# Side-chain changes in a minibinder against an Ada metal-binding domain

The target was an Ada DNA repair metal-binding domain-containing protein from Pseudomonadota.

Target sequence: MPIEDPSCEDPARLWRAVQTRDRTQDGAFVYGVRTTGIYCRPSCPSRLALRQHVTFHSDWIAAEADGLRACLRCRPREGTQAKS

Starting minibinder: SEDARQEAVERILLAVRKRNPAVAREAGEEVHMANTVEEMIDALARVLRARMSRAEIRAILDEVAPSFSEEQREVARRIQ

Folding the sequences together gives this model.
């Protein structure tokens, strides 16, 4: 069924998308914050966690399997694709 | 620096999560909603004080404090 892509091959590129809140990457991955236990879409408006506590996941299903919960601000399970 | 103070908050949260995931979840949600590091510290302190005893908070801070700079220890003192 869906291809697992557990290696987002270049974490630096993913982090740059998060730092710039790149909406074009919404739906391509989510990022988790180990300290808060929350995962977000790349465009989340929240203050960024420190890089060392950020993890990257191919989708929200992988993030929830890792014990993270969806951000209530950016709602990464909903409207994660660039459809607007 | 703000990064150093934010690191202290994040390190404390991680230690809270190891001991009491429910409290860490509540604190994490409040901290996540904060817009400034000062607000993050206040949110963390508020939740911990509401949910944990002073002894439990001190134990958490003692776990992380050995790695803290002086600036970070000031954050820990505000949480206490």
């Amino acid at each position: 069924m869906p291809i697992e892509d557990p290696s987002c091959e270049d974490p630096a590129r993913l982090w740059r998308a998060v730092q710039t809140r790149d909406r074009t990457q919404d739906g391509a991955f989510v990022y988790g914050v180990r300290t808060t236990g929350i995962y977000c879409r790349p465009s989340c408006p929240s203050r960024l966690a420190l890089r060392q506590h950020v993890t990257f996941h191919s989708d929200w299903i992988a993030a929830e399997a890792d014990g993270l919960r969806a951000c209530l601000r950016c709602r990464p399970r909903e409207g994660t694709q660039a459809k607007s | 620096s703000e990064d150093a103070r934010q690191e202290a908050v994040e390190r404390i949260l991680l230690a809270v999560r190891k001991r009491n995931p429910a409290v860490a979840r509540e604190a994490g949600e409040e901290v996540h909603m904060a817009n400034t590091v000062e607000e993050m510290i206040d949110a963390l302190a508020r939740v911990l004080r509401a949910r944990m005893s002073r002894a439990e908070i001190r134990a958490i801070l003692d776990e992380v404090a050995p790695s803290f700079s002086e600036e970070q220890r000031e954050v820990a003192r505000r949480i206490q």

Every structure and binding outcome below came from a model, and none was measured.

## Asparagine in place of Gln6

Gln6, on the binder's first helix, hydrogen-bonded to the target's Arg47 and Leu48 backbone and rested against its Leu50. The asparagine variant was predicted to bind about as well as the parent sequence, here the starting design, and was not kept. The shorter amide retained only the Leu50 contact, suggesting that those hydrogen bonds were dispensable.

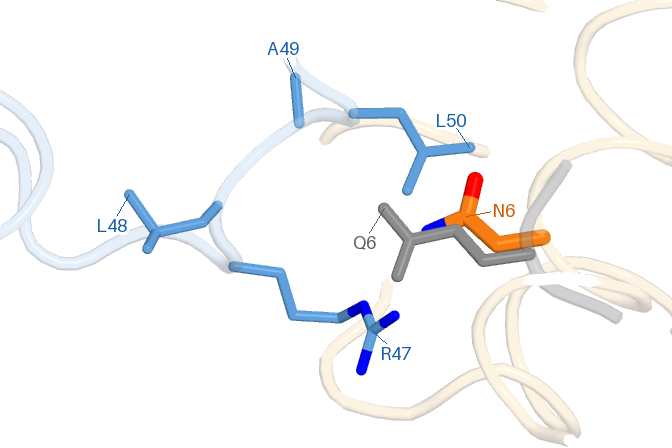
Asparagine (orange) in place of the binder's Gln6 (gray), with target residues Arg47, Leu48, Ala49 and Leu50 in blue. These views use one predicted model apiece and draw its polar contacts as dashes; the discussion ignores those that don't recur across predictions.

## Glutamate in place of Asp3

The binder's Asp3 only grazed the target's Leu50. In the model, glutamate left the binder's hold tighter, and this design became the parent sequence. The extra methylene probably helped by letting the side chain lie against Leu50 without altering its charge, although nearby hydrogen bonds also shifted.

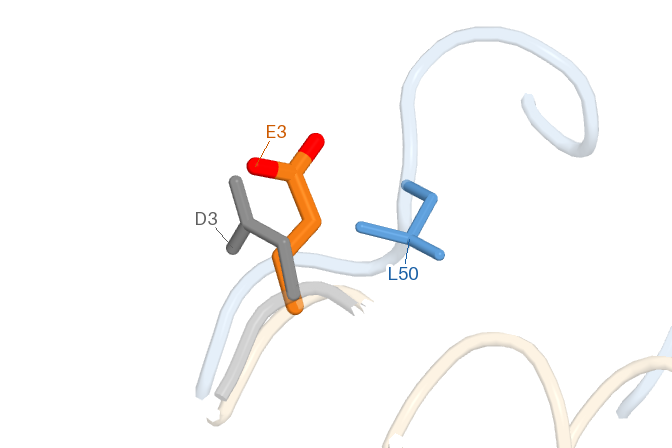
Glutamate in place of the binder's Asp3, beside target Leu50.

## Histidine in place of Glu7, tyrosine in place of Met40

The binder's Glu7 touched target Leu50 and hydrogen-bonded to Gln52 and His53, while Met40, on the third helix, hardly reached target Arg47. The model's output was severely impaired binding, and both changes were dropped. His7 lost the His53 bond, and Tyr40 settled against Arg47. Removing an acid opposite this arginine-rich target may have hurt, but so might the bulky tyrosine.

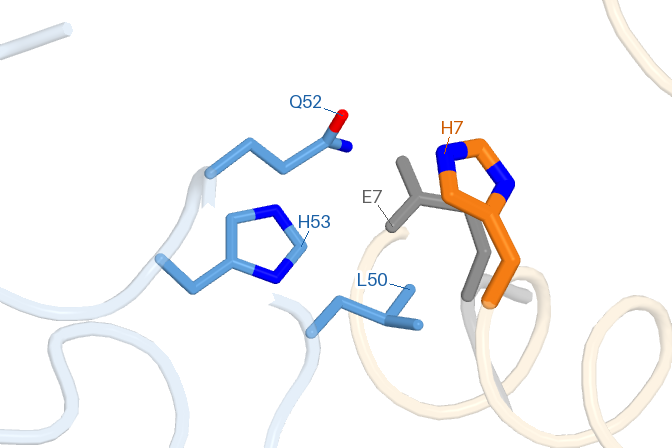
Histidine in place of the binder's Glu7, with target Leu50, Gln52 and His53.

## Glutamine in place of both Met33 and Met40

Met33, on the binder's second helix, lay against target Arg73 and bonded to it through its own backbone; Met40 skimmed target Arg47. Computationally, the double variant bound favorably compared with the parent sequence and replaced it. Gln33 kept only the backbone bond, and Gln40 remained marginal. Polar amides may have suited these arginine-flanked positions, but the contacts did not explain the gain or single out either change.

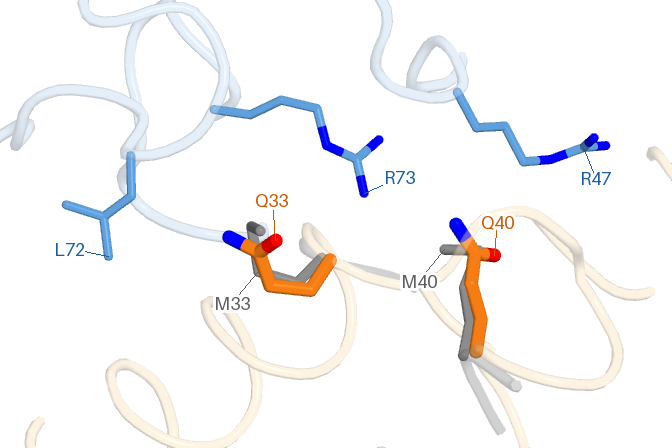
Glutamines in place of the binder's Met33 and Met40, with target Arg47, Leu72 and Arg73.

## Glutamine in place of Glu29, aspartate in place of Ala34

The binder's Glu29 formed a salt bridge with target Arg69, and Ala34, in a loop, brushed target Arg47. This design was expected to show much weaker binding than the parent sequence and was discarded. Gln29 exchanged the bridge for contacts with target Ile38, Ala70 and Leu72, while Asp34 gained nothing. The binder's Arg17 also lost its bonds to the target backbone. Lost charge pairing or a disturbed loop could have been responsible.

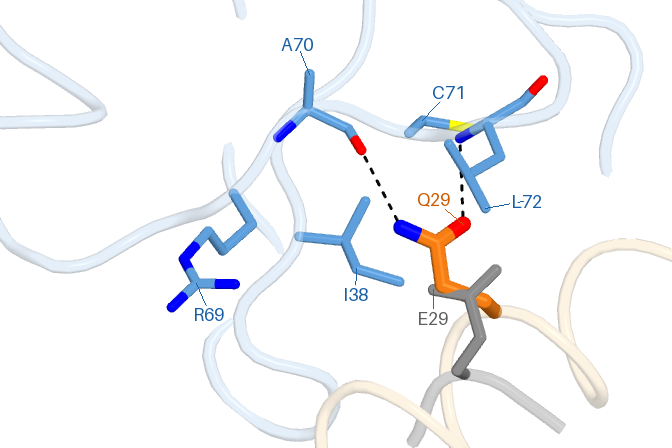
Glutamine in place of the binder's Glu29, with target Ile38, Arg69, Ala70, Cys71 and Leu72.

## Threonine in place of Glu7, aspartate in place of Gln33

The binder's Glu7 now touched only target Leu50, and Gln33 made its backbone bond to target Arg73. The variant was modelled as binding far less avidly, so the parent sequence stayed. Both contacts survived, though the binder's Arg17 and Arg25 lost hydrogen bonds. Threonine and aspartate are both relatively poor helix formers, which may have unsettled the binding helices.

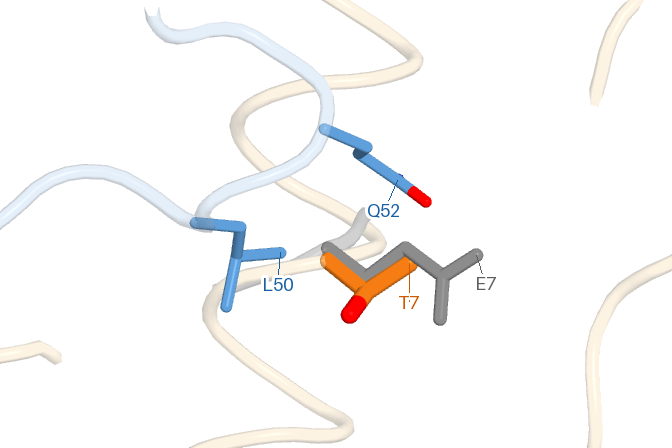
Threonine in place of the binder's Glu7, with target Leu50 and Gln52.

## Phenylalanine in place of Ala24

Ala24, on the binder's second helix, had no lasting contact with the target. Phenylalanine tightened the predicted hold and was carried into the parent sequence. Its ring lay across target Thr35, Thr36 and Gly37, where a loop enters a strand. Covering this surface, left accessible by glycine's lack of a side chain, apparently outweighed the loss of the binder's Arg17 bonds to the backbone of those threonines.

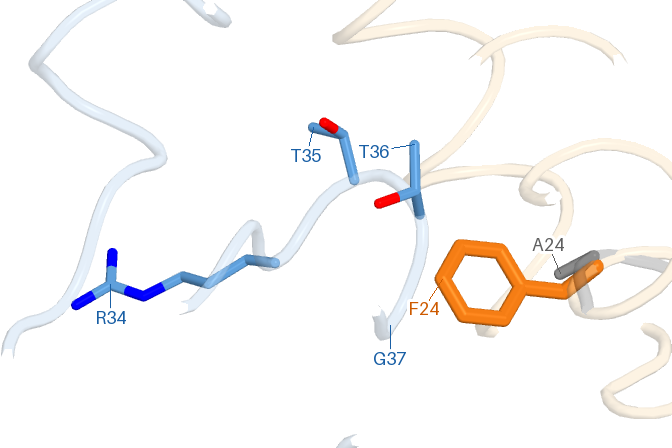
Phenylalanine in place of the binder's Ala24, with target Arg34, Thr35, Thr36 and Gly37.

## Tyrosine in place of Phe24

The binder's Phe24 covered target Thr35 through Gly37. For tyrosine, the model returned greatly impaired binding, and phenylalanine was retained. Tyr24 hydrogen-bonded to the backbone of target Arg34, Thr35 and Gly37, but the binder's Glu10 lost its grip on target Ala49 and Leu50. Accommodating the hydroxyl may have shifted the binder, costing more than the new bonds repaid.

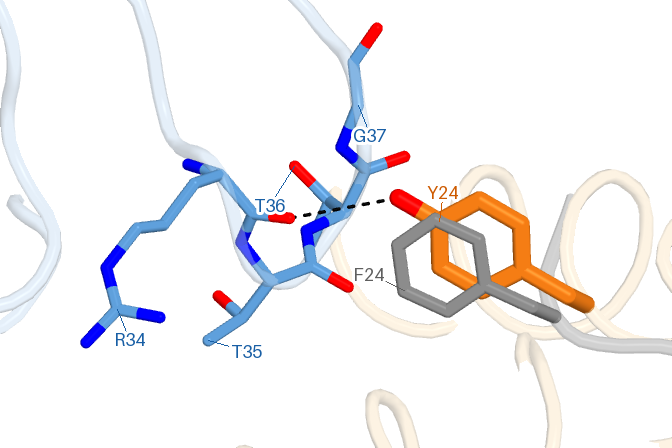
Tyrosine in place of the binder's Phe24, with target Arg34, Thr35, Thr36 and Gly37.

## Serine in place of Glu10, valine in place of Arg25

The binder's Glu10 nestled among target Thr35, Ala49 and Leu50, bonding to His53 and the Leu50 backbone. Its Arg25 leaned on target Arg69 and bonded to it through the binder's backbone. Computationally, this design bound comparably to the parent sequence, which remained in place. Ser10 touched only Thr35 and His53, Val25 preserved the Arg69 contacts, and the Glu29 salt bridge disappeared. Removing a positive charge beside Arg69, or new bonds from Glu7 to target Gln52 and His53, may have offset the losses.

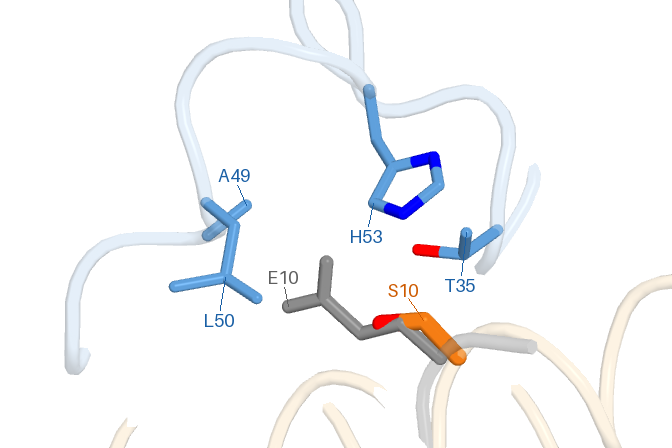
Serine in place of the binder's Glu10, with target Thr35, Ala49, Leu50 and His53.

## Leucine in place of Glu2

The binder's Glu2 formed a salt bridge with target Arg47. The leucine variant was expected to bind on par with the parent sequence and was not adopted. Leu2 scarcely reached Arg47, implying that this ion pair, probably exposed to water at the helix tip, contributed little.

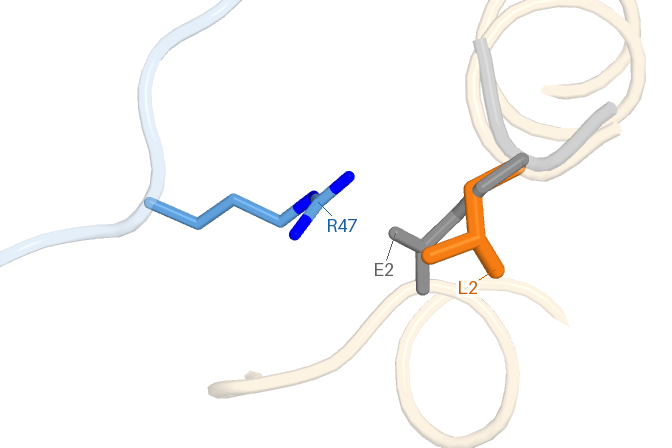
Leucine in place of the binder's Glu2, beside target Arg47.

## Lysine in place of Glu10, histidine in place of Arg17

The binder's Glu10 spanned target Thr35, Ala49, Leu50 and His53, and Arg17 bonded to the backbone of target Arg34. The variant was predicted to bind far less avidly than the parent sequence and was set aside. The model found no reliable bound arrangement. Since serine had been tolerated at position 10 in another pairing, lysine's positive charge was a plausible cause, but the histidine could not be excluded.

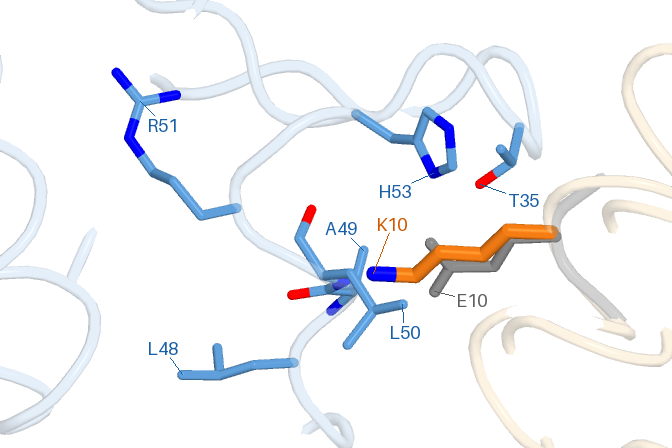
Lysine in place of the binder's Glu10, overlaid on the parent's pose, with target Thr35, Leu48, Ala49, Leu50, Arg51 and His53.

## Arginine in place of Leu14

The binder's Leu14 fitted against target Arg34, Thr35 and His53. Arginine left the computed hold much looser and was not carried forward. The binder could no longer be placed with confidence, perhaps because a long, positive side chain had replaced nonpolar packing right beside Arg34.

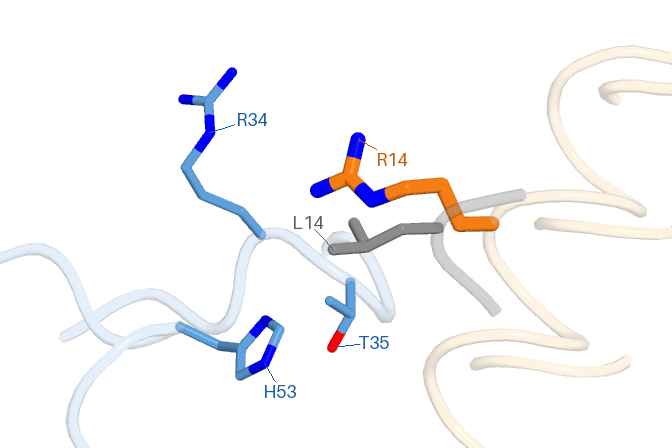
Arginine in place of the binder's Leu14, with target Arg34, Thr35 and His53.

## Threonine in place of Gly28

Gly28, on the binder's second helix, lightly touched target Thr36, Ile38 and Arg69. The model reported sharply impaired binding, so glycine stayed. No dependable pose emerged. The helix probably passed too close to the target here to admit a branched side chain.

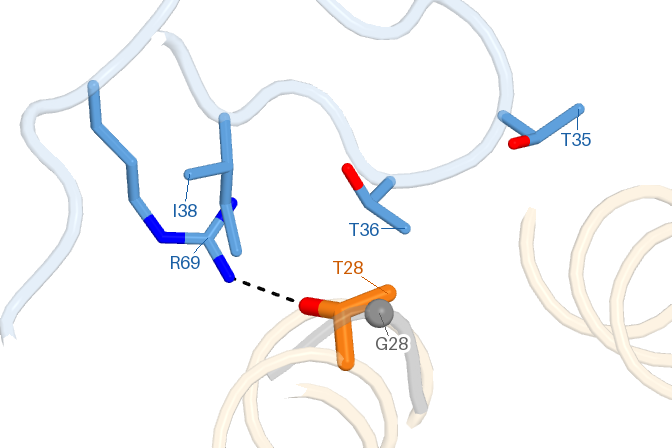
Threonine in place of the binder's Gly28, with target Thr35, Thr36, Ile38 and Arg69.

## Alanine in place of Glu3, valine in place of Gln6

Both binder residues rested on target Leu50, and Gln6 also bonded to Arg47 and the Leu48 backbone. Computationally, the design compared very unfavorably with the parent sequence and was abandoned. Neither replacement did more than graze the target. Asparagine had shed the same hydrogen bonds without a predicted penalty, so uncovering Leu50 was the likelier explanation.

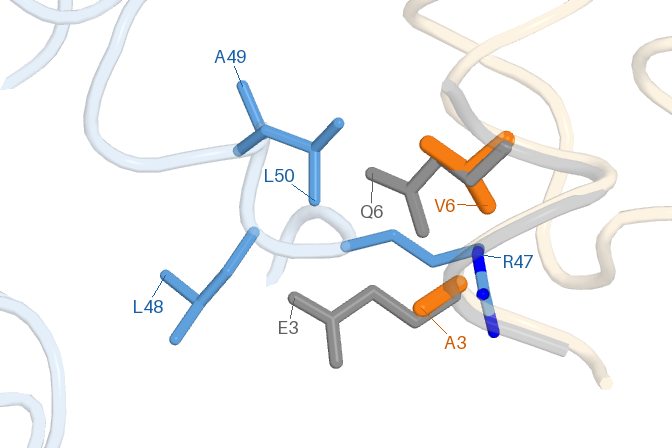
Alanine and valine in place of the binder's Glu3 and Gln6, with target Arg47, Leu48, Ala49 and Leu50.

## Glutamine in place of both Glu7 and Leu13

The binder's Glu7 lay against target Leu50, and Leu13 against target Thr35. This variant was expected to show far weaker binding, and the parent sequence stood. Both contacts persisted, and Gln13 added a bond to the Thr35 backbone, but neighboring binder residues lost some packing. Either the missing negative charge or a polar group in leucine's nonpolar niche might have accounted for the decline.

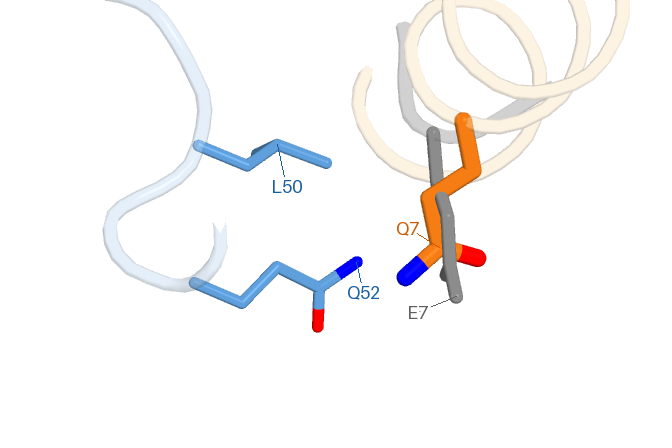
Glutamine in place of the binder's Glu7, with target Leu50 and Gln52.

## Leucine in place of Glu2, valine in place of Thr36

The binder's Glu2 paired with target Arg47, which the binder's own Thr36 only just reached from a loop. The variant was predicted to bind less avidly than the parent sequence and was not kept. Leu2 lost the salt bridge, and Val36 made no persistent contact. Because Leu2 alone had been neutral, suspicion fell on valine, which lacked a hydroxyl that might have capped the third helix.

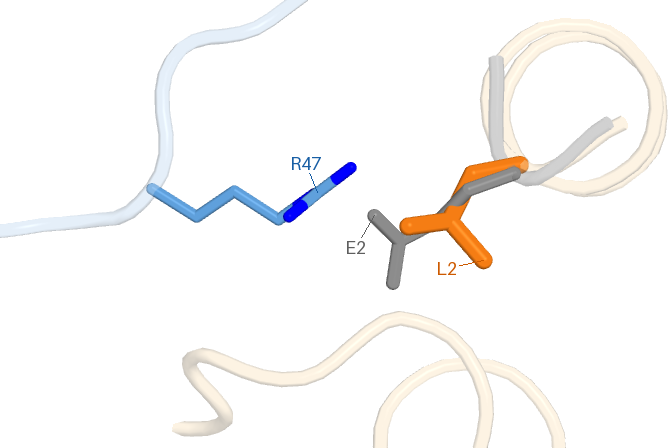
Leucine in place of the binder's Glu2, next to target Arg47.

## Threonine in place of Leu14

The binder's Leu14 sat against target Arg34, Thr35 and His53. Threonine loosened the modelled hold greatly, and leucine was retained. Thr14 managed only a glancing contact with Thr35, and the binder's Glu10 slipped from target Ala49 and the Leu50 backbone. Together with the arginine result, this suggested a need for a sizeable nonpolar side chain.

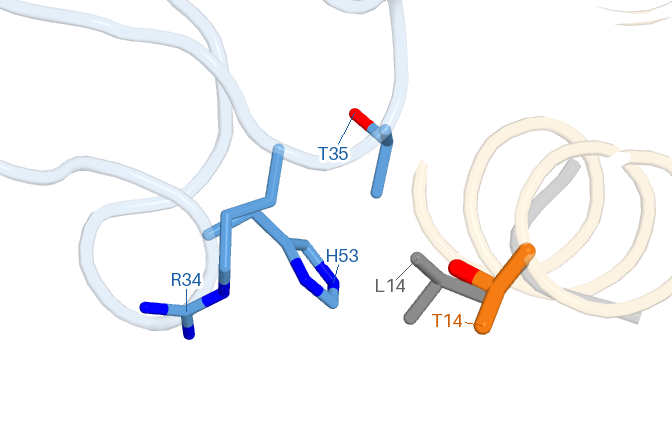
Threonine in place of the binder's Leu14, with target Arg34, Thr35 and His53.

## What the target wants from a binder

The best design carried glutamate in place of Asp3, phenylalanine in place of Ala24, and glutamine in place of Met33 and Met40. It was predicted to bind far better than the starting design, with a confidently modelled interface.

Final sequence: SEEARQEAVERILLAVRKRNPAVFREAGEEVHQANTVEEQIDALARVLRARMSRAEIRAILDEVAPSFSEEQREVARRIQ

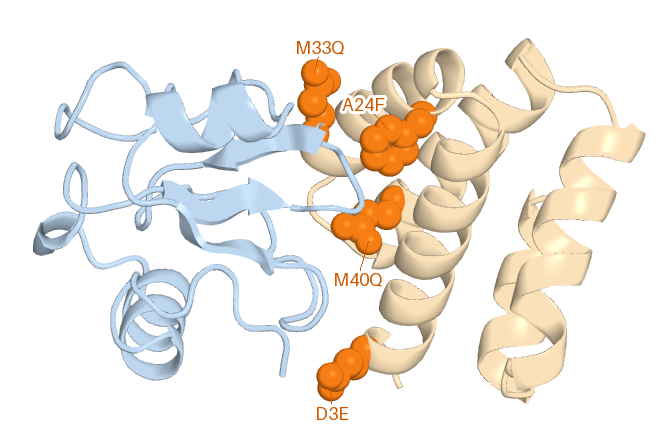
The whole final complex, with the target pale blue, the binder pale orange and side chains that differ from the start as orange spheres.

The predictions favored nonpolar packing around the target's Arg34 to Gly37 stretch, supplied by the binder's Leu14 and Phe24 alongside Leu13. They also favored side chains long enough to cover target Leu50 from binder positions 3 and 6, and glycine at position 28. Glu7 seemed worth keeping, although it was only ever changed in pairs. On the second helix, His32 met target Ile38, Ser46 and Cys71 but was never varied, while the glutamines at 33 and 40 were favored as a pair.

The predictions argued against added positive charge at binder positions 14 and possibly 10, a small polar residue at 14, tyrosine at 24 and a branched side chain at 28. The Glu2 salt bridge appeared expendable, and extra hydrogen bonds did not rescue designs that disturbed the packing around them.